# Reading a nanobody interface with KhpA

The target was KhpA, an RNA-binding protein from Desulfobacula phenolica, and the binder was a nanobody of 120 residues.

Target sequence: MAPPLIRRNEFGMKTITKKIVQVLVDEPELVCVTEICGKNISILELQVSKSDVGKVIGKQGRTANALRIILSAVSAKAKKRVVLEIID

Starting nanobody: QVQLQESGGGLVQAGGSLRLSCAASGRTDNISVYAWFRQTPGKEREFVAAIFLRSGRKLYADSVKGRLTISRGNAKNTVSLQMNVLKPDDTAVYYCAARVITRGEASDYWGQGTQVTVSS

This is the structural model for those sequences.
């Protein structure tokens, strides 16, 4: 018996992440977000085109940090810790 | 395809230690994360720990912080879970999992599980 790593997020953490990132990048059609769900944790893996990685991270990581703060605020409603990992 | 095999489970007294290992074989080149989950009968499978291979970042469930450590194993394509100061509440089947991501598609692979039993 092998349950999937992914559990659906009722408030669309994947969707929120995808929509924000799509506004930041030059190739929005290549933005992909996947989620690893556990009890009280949501791990989001974000993939963008190689040329867009810098736009998502931002100078000194400031854009990625801002995104993580927003996601933490959204996830607090569900009492979940959220972790964003950017995959290049 | 990726195959995962856990080892190292067993019976241990409270306060003791165990080291779980997970060996990955097959098409392992695109594994993005290894994770450990655990499950007790009648309950949902619970996240324990993860290690992201590109960044080396490690994550832990709050219930295990400071007691359990995930790391890359000495052997190629292995991951381990060092379990210290074990409590009866840690009794569960522990599953190794791996996610492969290629071009925005994710596939998840699971091991068969290894039983950890912590007696009082």
């Amino acid at each position: 018996m092998a349950p999937p790593l992914i559990r659906r997020n009722e408030f669309g953490m994947k969707t929120i992440t995808k929509k924000i990132v799509q506004v930041l990048v030059d190739e929005p059609e290549l933005v992909c977000v996947t989620e690893i769900c556990g009890k009280n944790i949501s791990i989001l893996e974000l993939q963008v085109s190689k040329s867009d990685v810098g736009k998502v991270i931002g100078k000194q990581g400031r854009t990625a940090n801002a995104l993580r703060i927003i996601l933490s605020a959204v996830s607090a409603k569900a009492k979940k810790r959220v972790v964003l990992e950017i995959i290049d | 395809q990726v195959q995962l095999q856990e080892s190292g489970g067993g019976l241990v007294q409270a306060g003791g230690s165990l080291r779980l290992s997970c060996a990955a074989s097959g098409r392992t080149d695109n594994i993005s994360v290894y994770a450990w989950f655990r499950q007790t009968p009648g309950k949902e499978r619970e996240f324990v720990a993860a290690i992201f291979l590109r960044s080396g970042r490690k994550l832990y469930a709050d219930s295990v912080k400071g007691r359990l450590t995930i790391s890359r194993g000495n052997a190629k394509n292995t991951v381990s879970l060092q379990m210290n100061v074990l409590k009866p509440d840690d009794t569960a089947v522990y599953y190794c999992a791996a996610r492969v991501i290629t071009r925005g598609e994710a596939s998840d692979y699971w091991g068969q599980g290894t039983q950890v039993t912590v007696s009082s």

Numbering runs sequentially along each chain, without an antibody scheme. Every structure and binding outcome here was computed, and nothing was measured.

The starting design lay across the target's strands. Binder F47, F52 and L59 gathered around target I43, while binder S32, R99 and I101 met the acidic target residue E45. At the edges, binder R54, R57 and D62 formed salt bridges with target D88, E85 and R81, respectively. The nanobody's framework also touched the target's N-terminal tail.

## L59->N

Predicted affinity was higher with L59->N, in CDR2. The leucine had rested against target I43 and V83, and the asparagine, similar in size but polar, touched the same residues. Elsewhere, binder F47 reached target I36 and G38 and binder I101 reached target Q47, while binder R57 lost a backbone hydrogen bond and R99 left target I36. The local contacts did not explain the gain. This variant became the best design so far.

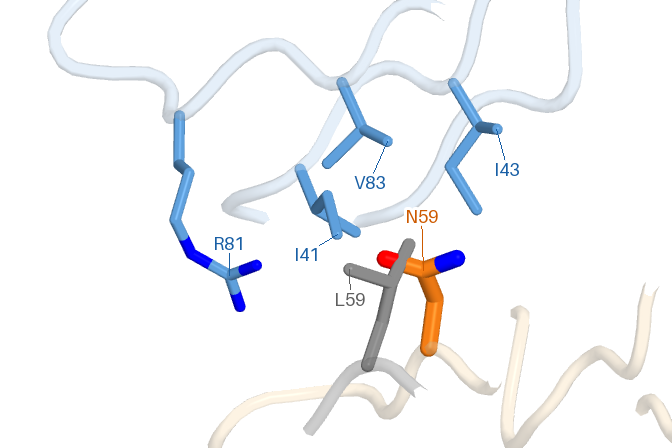
L59->N beside target I41, I43, R81 and V83, with the old side chain in gray, the new one in orange and target residues in blue. Only one of the repeated predictions is pictured each time, with dashes for its possible hydrogen bonds; the text follows the consensus of the predictions, so the two can differ.

## I101->F

In CDR3, I101->F was expected to help. The isoleucine had covered target E45 and Q47, and the phenylalanine extended that coverage to C32, T34 and I87. A broad, flat ring can lie across neighboring side chains on a sheet, including the carbon portions of polar ones, which probably suited this patch. Binder S32, D62 and R103 also picked up contacts, and F101 was carried forward.

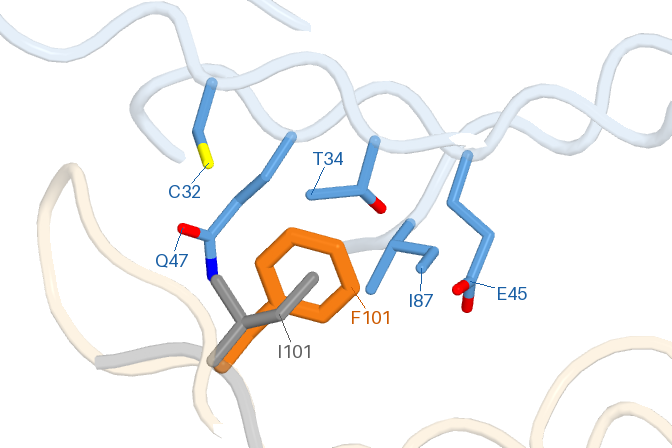
I101->F with target C32, T34, E45, Q47 and I87.

## F101->A

F101->A lowered predicted affinity sharply. Alanine left only a methyl group where the ring had spanned the target's strands, and the variant could not be placed on the target with confidence. There were therefore no reliable new contacts to compare, but the result suggested that the interface depended on the ring. F101 stayed.

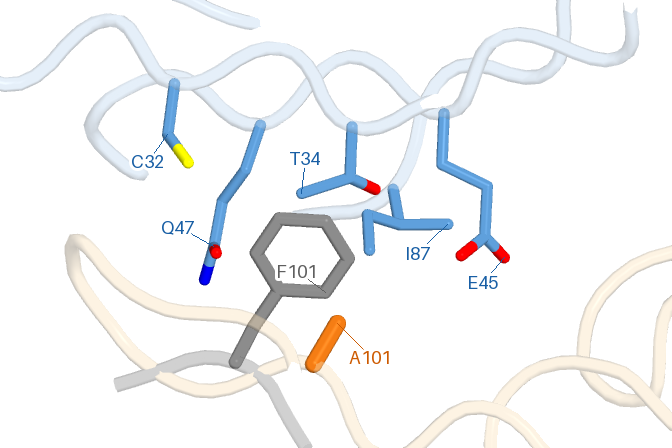
F101->A with target C32, T34, E45, Q47 and I87.

## G104->A

Further along CDR3, G104->A left predicted affinity about the same. The glycine had only grazed target L30, C32 and Q47. Alanine settled against L30 and made a backbone hydrogen bond to Q47. There seemed to be room for a methyl group, but the added contact brought no clear benefit, and glycine was retained.

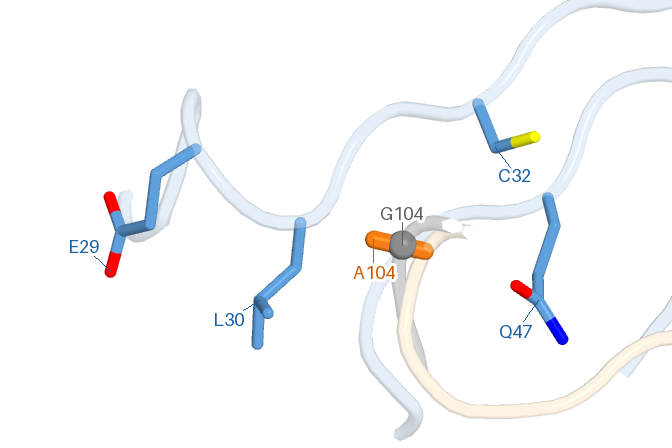
G104->A near target E29, L30, C32 and Q47.

## R103->P

The CDR3 substitution R103->P raised predicted affinity. The arginine had formed a salt bridge with target E27 and leaned on L30, whereas proline merely brushed L30 and Q47. Next door, the backbone of binder T102 gained a hydrogen bond to target Q47, while binder S32 lost touch with target I87.

Why might giving up a salt bridge help? Exposed ion pairs often contribute little, and proline restricts the backbone, so it may have held the loop in a shape suited to Q47. P103 joined the best design so far.

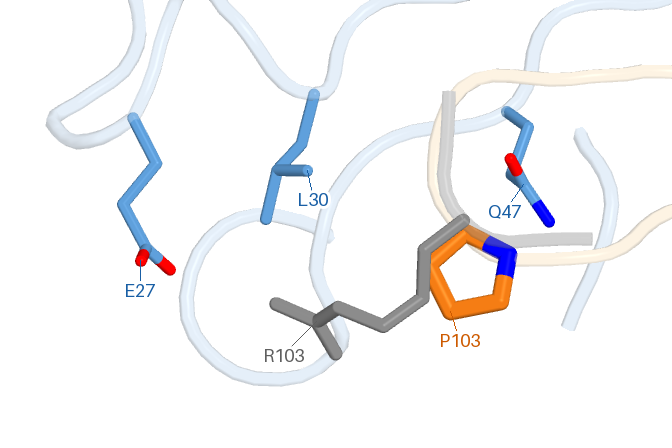
R103->P near target E27, L30 and Q47.

## N59->L

Restoring the original CDR2 residue with N59->L was expected to hurt a great deal. In this background, asparagine touched target I41 and I43, and leucine touched both as well as V83. Extra hydrophobic contact would normally look attractive, so the contacts did not account for the loss. Still, the comparison favored asparagine in both directions, and N59 was kept.

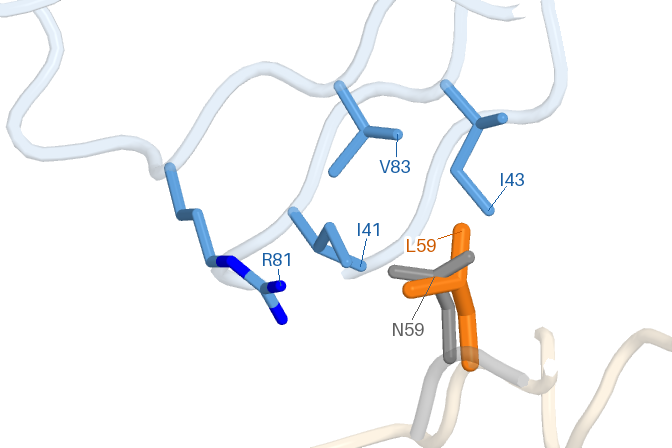
N59->L beside target I41, I43, R81 and V83.

## F101->Q

Predicted affinity was much lower with F101->Q. Glutamine made a hydrogen bond to target Q47 but gave up the ring's broad packing. The backbones of binder T102 and G104 also lost their hydrogen bonds to Q47, and binder V33 separated from target E45. A flexible polar side chain apparently could neither cover the patch nor support the neighboring loop, and the variant was set aside.

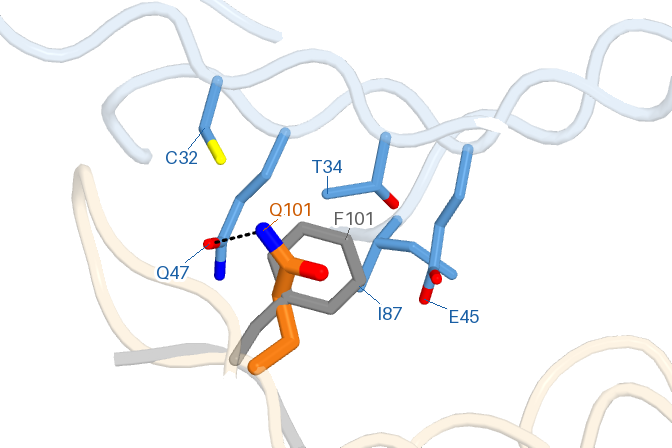
F101->Q with target C32, T34, E45, Q47 and I87.

## E105->D

E105->D, in CDR3, made no appreciable difference to predicted affinity. The substitution kept the negative charge and shortened the side chain by one carbon. Both residues had only glancing contact with target C32 and Q47, so there was probably little to gain or lose. E105 remained.

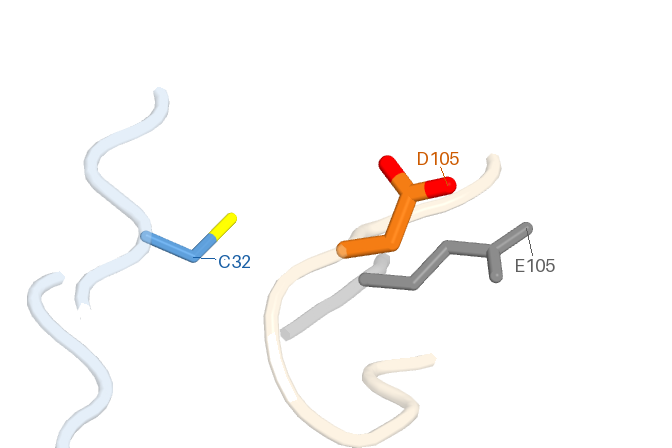
E105->D near target C32.

## P103->N

A large drop in predicted affinity followed P103->N. Proline had touched target L30 and Q47 only lightly, and asparagine made no consistent contact at all. Binder S32 regained target I87, but binder T102 and G104 lost their backbone hydrogen bonds to target Q47, and binder V33 lost target E45.

The T102 bond had appeared with proline and now disappeared without it. That supported the inference that P103 worked by shaping the loop, and proline was retained.

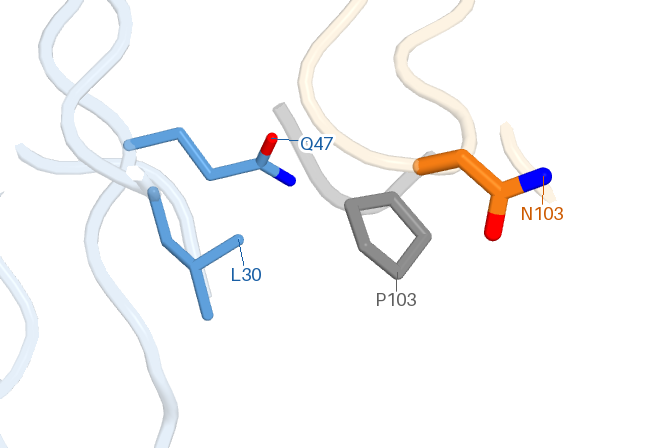
P103->N near target L30 and Q47.

## S32->D

In CDR1, S32->D was expected to hurt badly. The serine had made a hydrogen bond to target E45, and aspartate put a negative charge beside that same carboxylate. Repulsion was the likely cause of the decline. Binder V33, N59 and T102 also lost their respective contacts with target E45, I41 and Q47. The best design so far kept its serine.

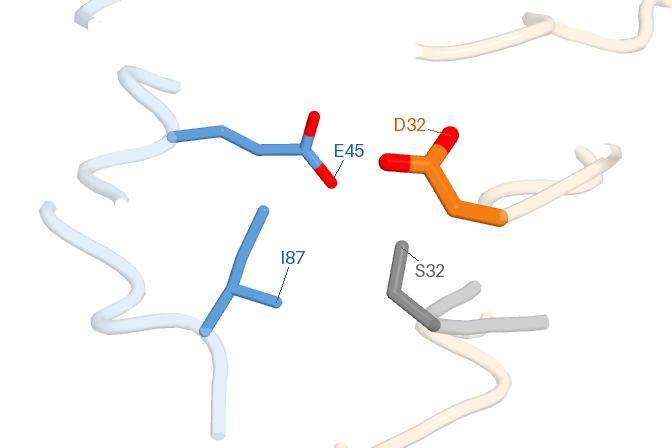
S32->D with target E45 and I87.

## R99->K

Although it preserved the positive charge, R99->K in CDR3 gave much lower predicted affinity. Arginine had formed a salt bridge with target E45 and hydrogen bonds to T34 and the backbone of E35. Lysine kept the E35 bond and lay along T34, E35 and I36, but lost the salt bridge and the T34 hydrogen bond.

The binder also shifted, gaining contacts with target V83, R81 and T34 while its F47 left target I36 and G38. Arginine's longer reach and branched tip probably joined partners that lysine could not reach together. R99 stayed.

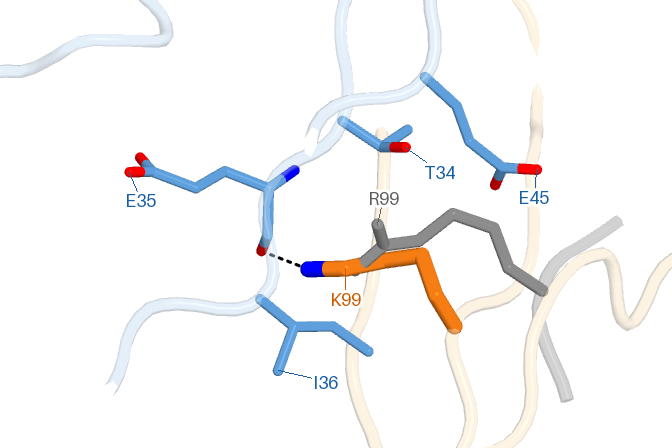
R99->K with target T34, E35, I36 and E45.

## F101->I

Returning to isoleucine with F101->I lowered predicted affinity. It still touched target C32, E45 and Q47, but fell short of T34 and I87. The contact of binder V33 with target E45 and the backbone bond from binder G104 to target Q47 were lost too. The penalty was milder than with alanine or glutamine, suggesting that hydrophobic bulk did part of the ring's job. Phenylalanine was kept.

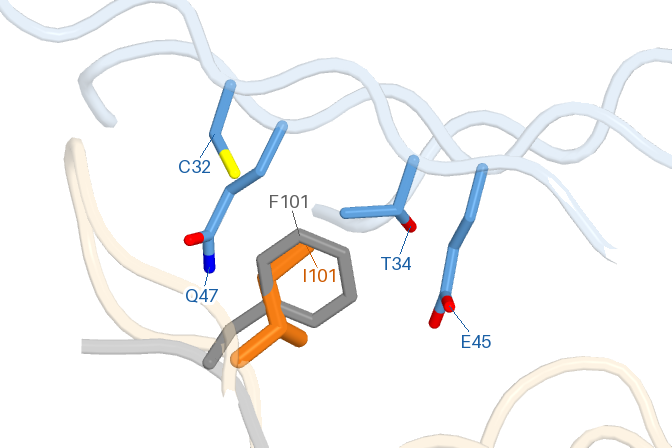
F101->I with target C32, T34, E45 and Q47, with the old binder laid onto the new pose.

## R99->Y

R99->Y was expected to hurt severely. Tyrosine is bulky and uncharged, so it could not reproduce arginine's salt bridge with target E45, and no trustworthy binding pose emerged. Taken with the lysine result, this suggested that the position needed both charge and a particular geometry. The variant was dropped.

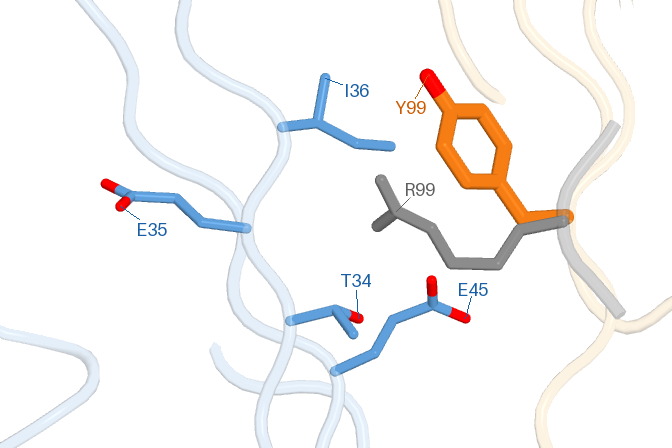
R99->Y with target T34, E35, I36 and E45, with the variant laid onto the earlier design's pose.

## T102->H

Predicted affinity held roughly steady with T102->H, in CDR3. Threonine had bonded to target Q47 through its backbone, while histidine only skimmed that residue. Several poorer variants had also lost this bond, but here its loss carried no evident cost, so it was unlikely to explain their declines alone. T102 was retained.

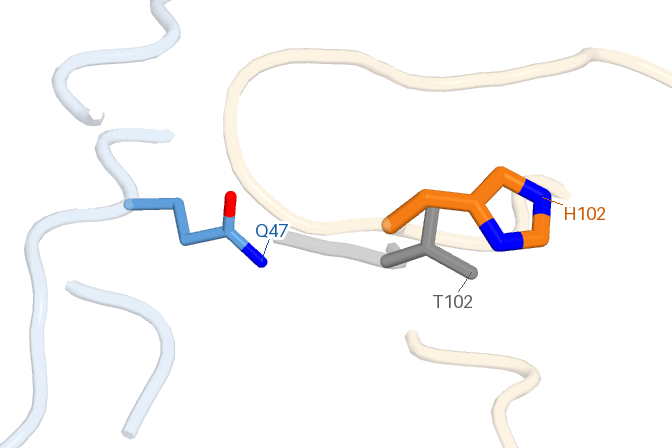
T102->H near target Q47.

## E105->Y

With E105->Y, predicted affinity was essentially unchanged. Replacing the acid with an aromatic ring left the same faint contact with target C32 and Q47. Glutamate, aspartate and tyrosine had now fared alike, as one would expect for a side chain on the fringe of the interface. Glutamate stayed in place.

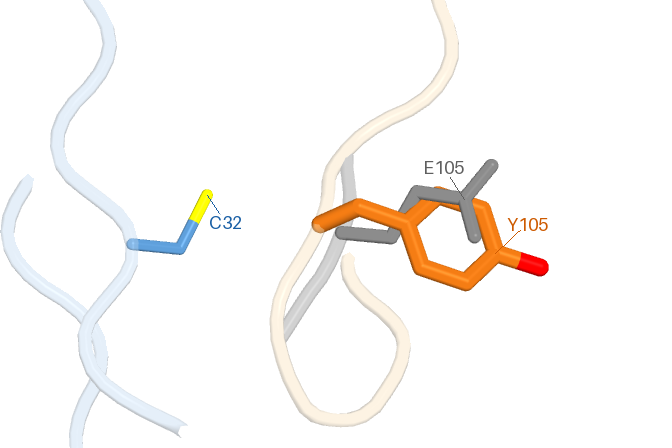
E105->Y near target C32.

## F101->K

F101->K brought predicted affinity down steeply. Lysine made hydrogen bonds to target T34 and the backbones of C32 and E45, and still lay against E45 and I87. However, binder V33, N59 and T102 lost their respective contacts with target E45, I41 and Q47. Burying a charged group costs favorable interactions with water, and the new bonds apparently could not repay that cost and replace the ring's packing. F101 was again retained.

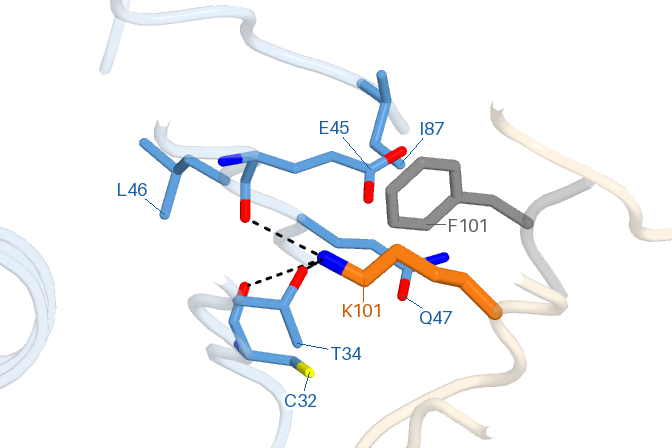
F101->K with target C32, T34, E45, L46, Q47 and I87.

## R54->Y

The CDR2 substitution R54->Y was about neutral for predicted affinity. Arginine had paired with D88 at the target's C-terminus, whereas tyrosine rested on neighboring I87. The two interactions may have been of similar value, or both may have mattered little at this edge. R54 remained.

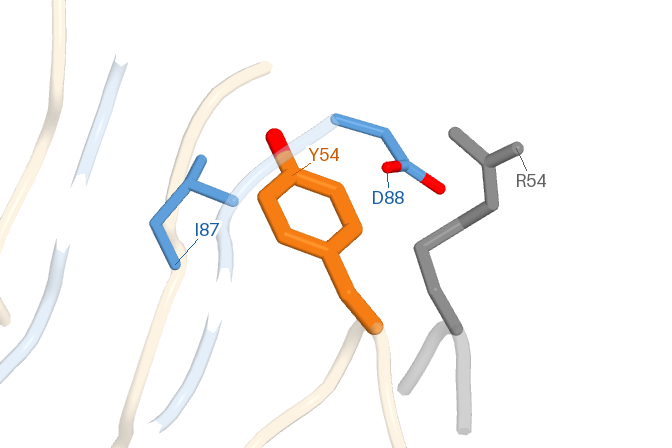
R54->Y near target I87 and D88.

## I31->R

In CDR1, I31->R gave higher predicted affinity. Isoleucine had made no lasting contact, while the longer arginine reached target Q47 with a hydrogen bond. Binder F52 also gained target I87, and the backbone of binder E105 bonded to target Q47. These gains apparently outweighed the loss of binder S32 and V33 contacts with target E45, and of the hydrogen bond from binder R99 to target T34. R31 was carried forward.

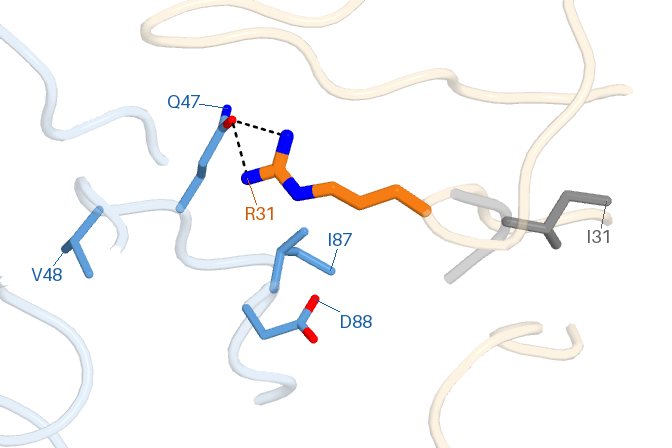
I31->R with target Q47, V48, I87 and D88.

## The overall best design

The I31->R variant was the best overall, combining that substitution with L59->N, I101->F and R103->P. Its predicted affinity was far higher than the starting design's, and its interface was modelled with confidence.

Final nanobody: QVQLQESGGGLVQAGGSLRLSCAASGRTDNRSVYAWFRQTPGKEREFVAAIFLRSGRKNYADSVKGRLTISRGNAKNTVSLQMNVLKPDDTAVYYCAARVFTPGEASDYWGQGTQVTVSS

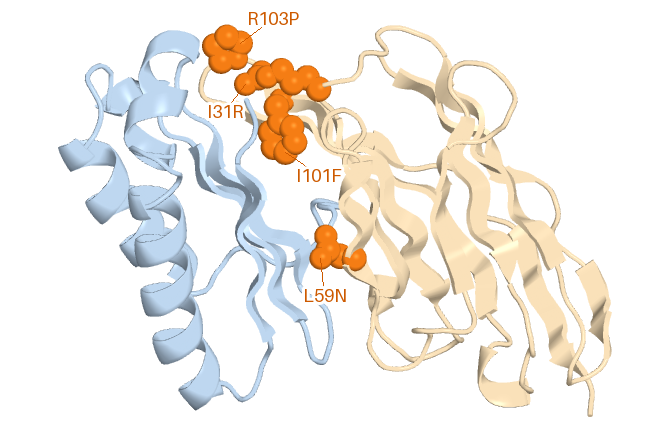
The whole final complex, with the target in pale blue, the binder in pale orange and side chains that differ from the start as orange spheres.

## What this target wanted from a binder

The predictions favored a binder that covered the strands around target E45. At binder position 101, that meant a broad aromatic side chain, with phenylalanine finally resting on target E45 and I87. At position 99, it meant arginine, bridging target E45 and the backbone of E35. Binder F47 and F52, never varied, covered the hydrophobic surface around target I43.

Around that core, the predictions favored proline at binder position 103, probably for loop shape, and arginine at 31 to reach target Q47. They preferred asparagine to leucine at 59, where the final model showed a hydrogen bond to target E85. Binder positions 54, 102, 104 and 105 tolerated the substitutions tried without benefiting.

The predictions argued against an acid at binder position 32 beside target E45, a small, polar or charged residue at 101, lysine or tyrosine at 99, and asparagine at 103. Across the interface, they favored side chains that appeared to support the surrounding fit, and an extra contact alone was no assurance of higher predicted affinity.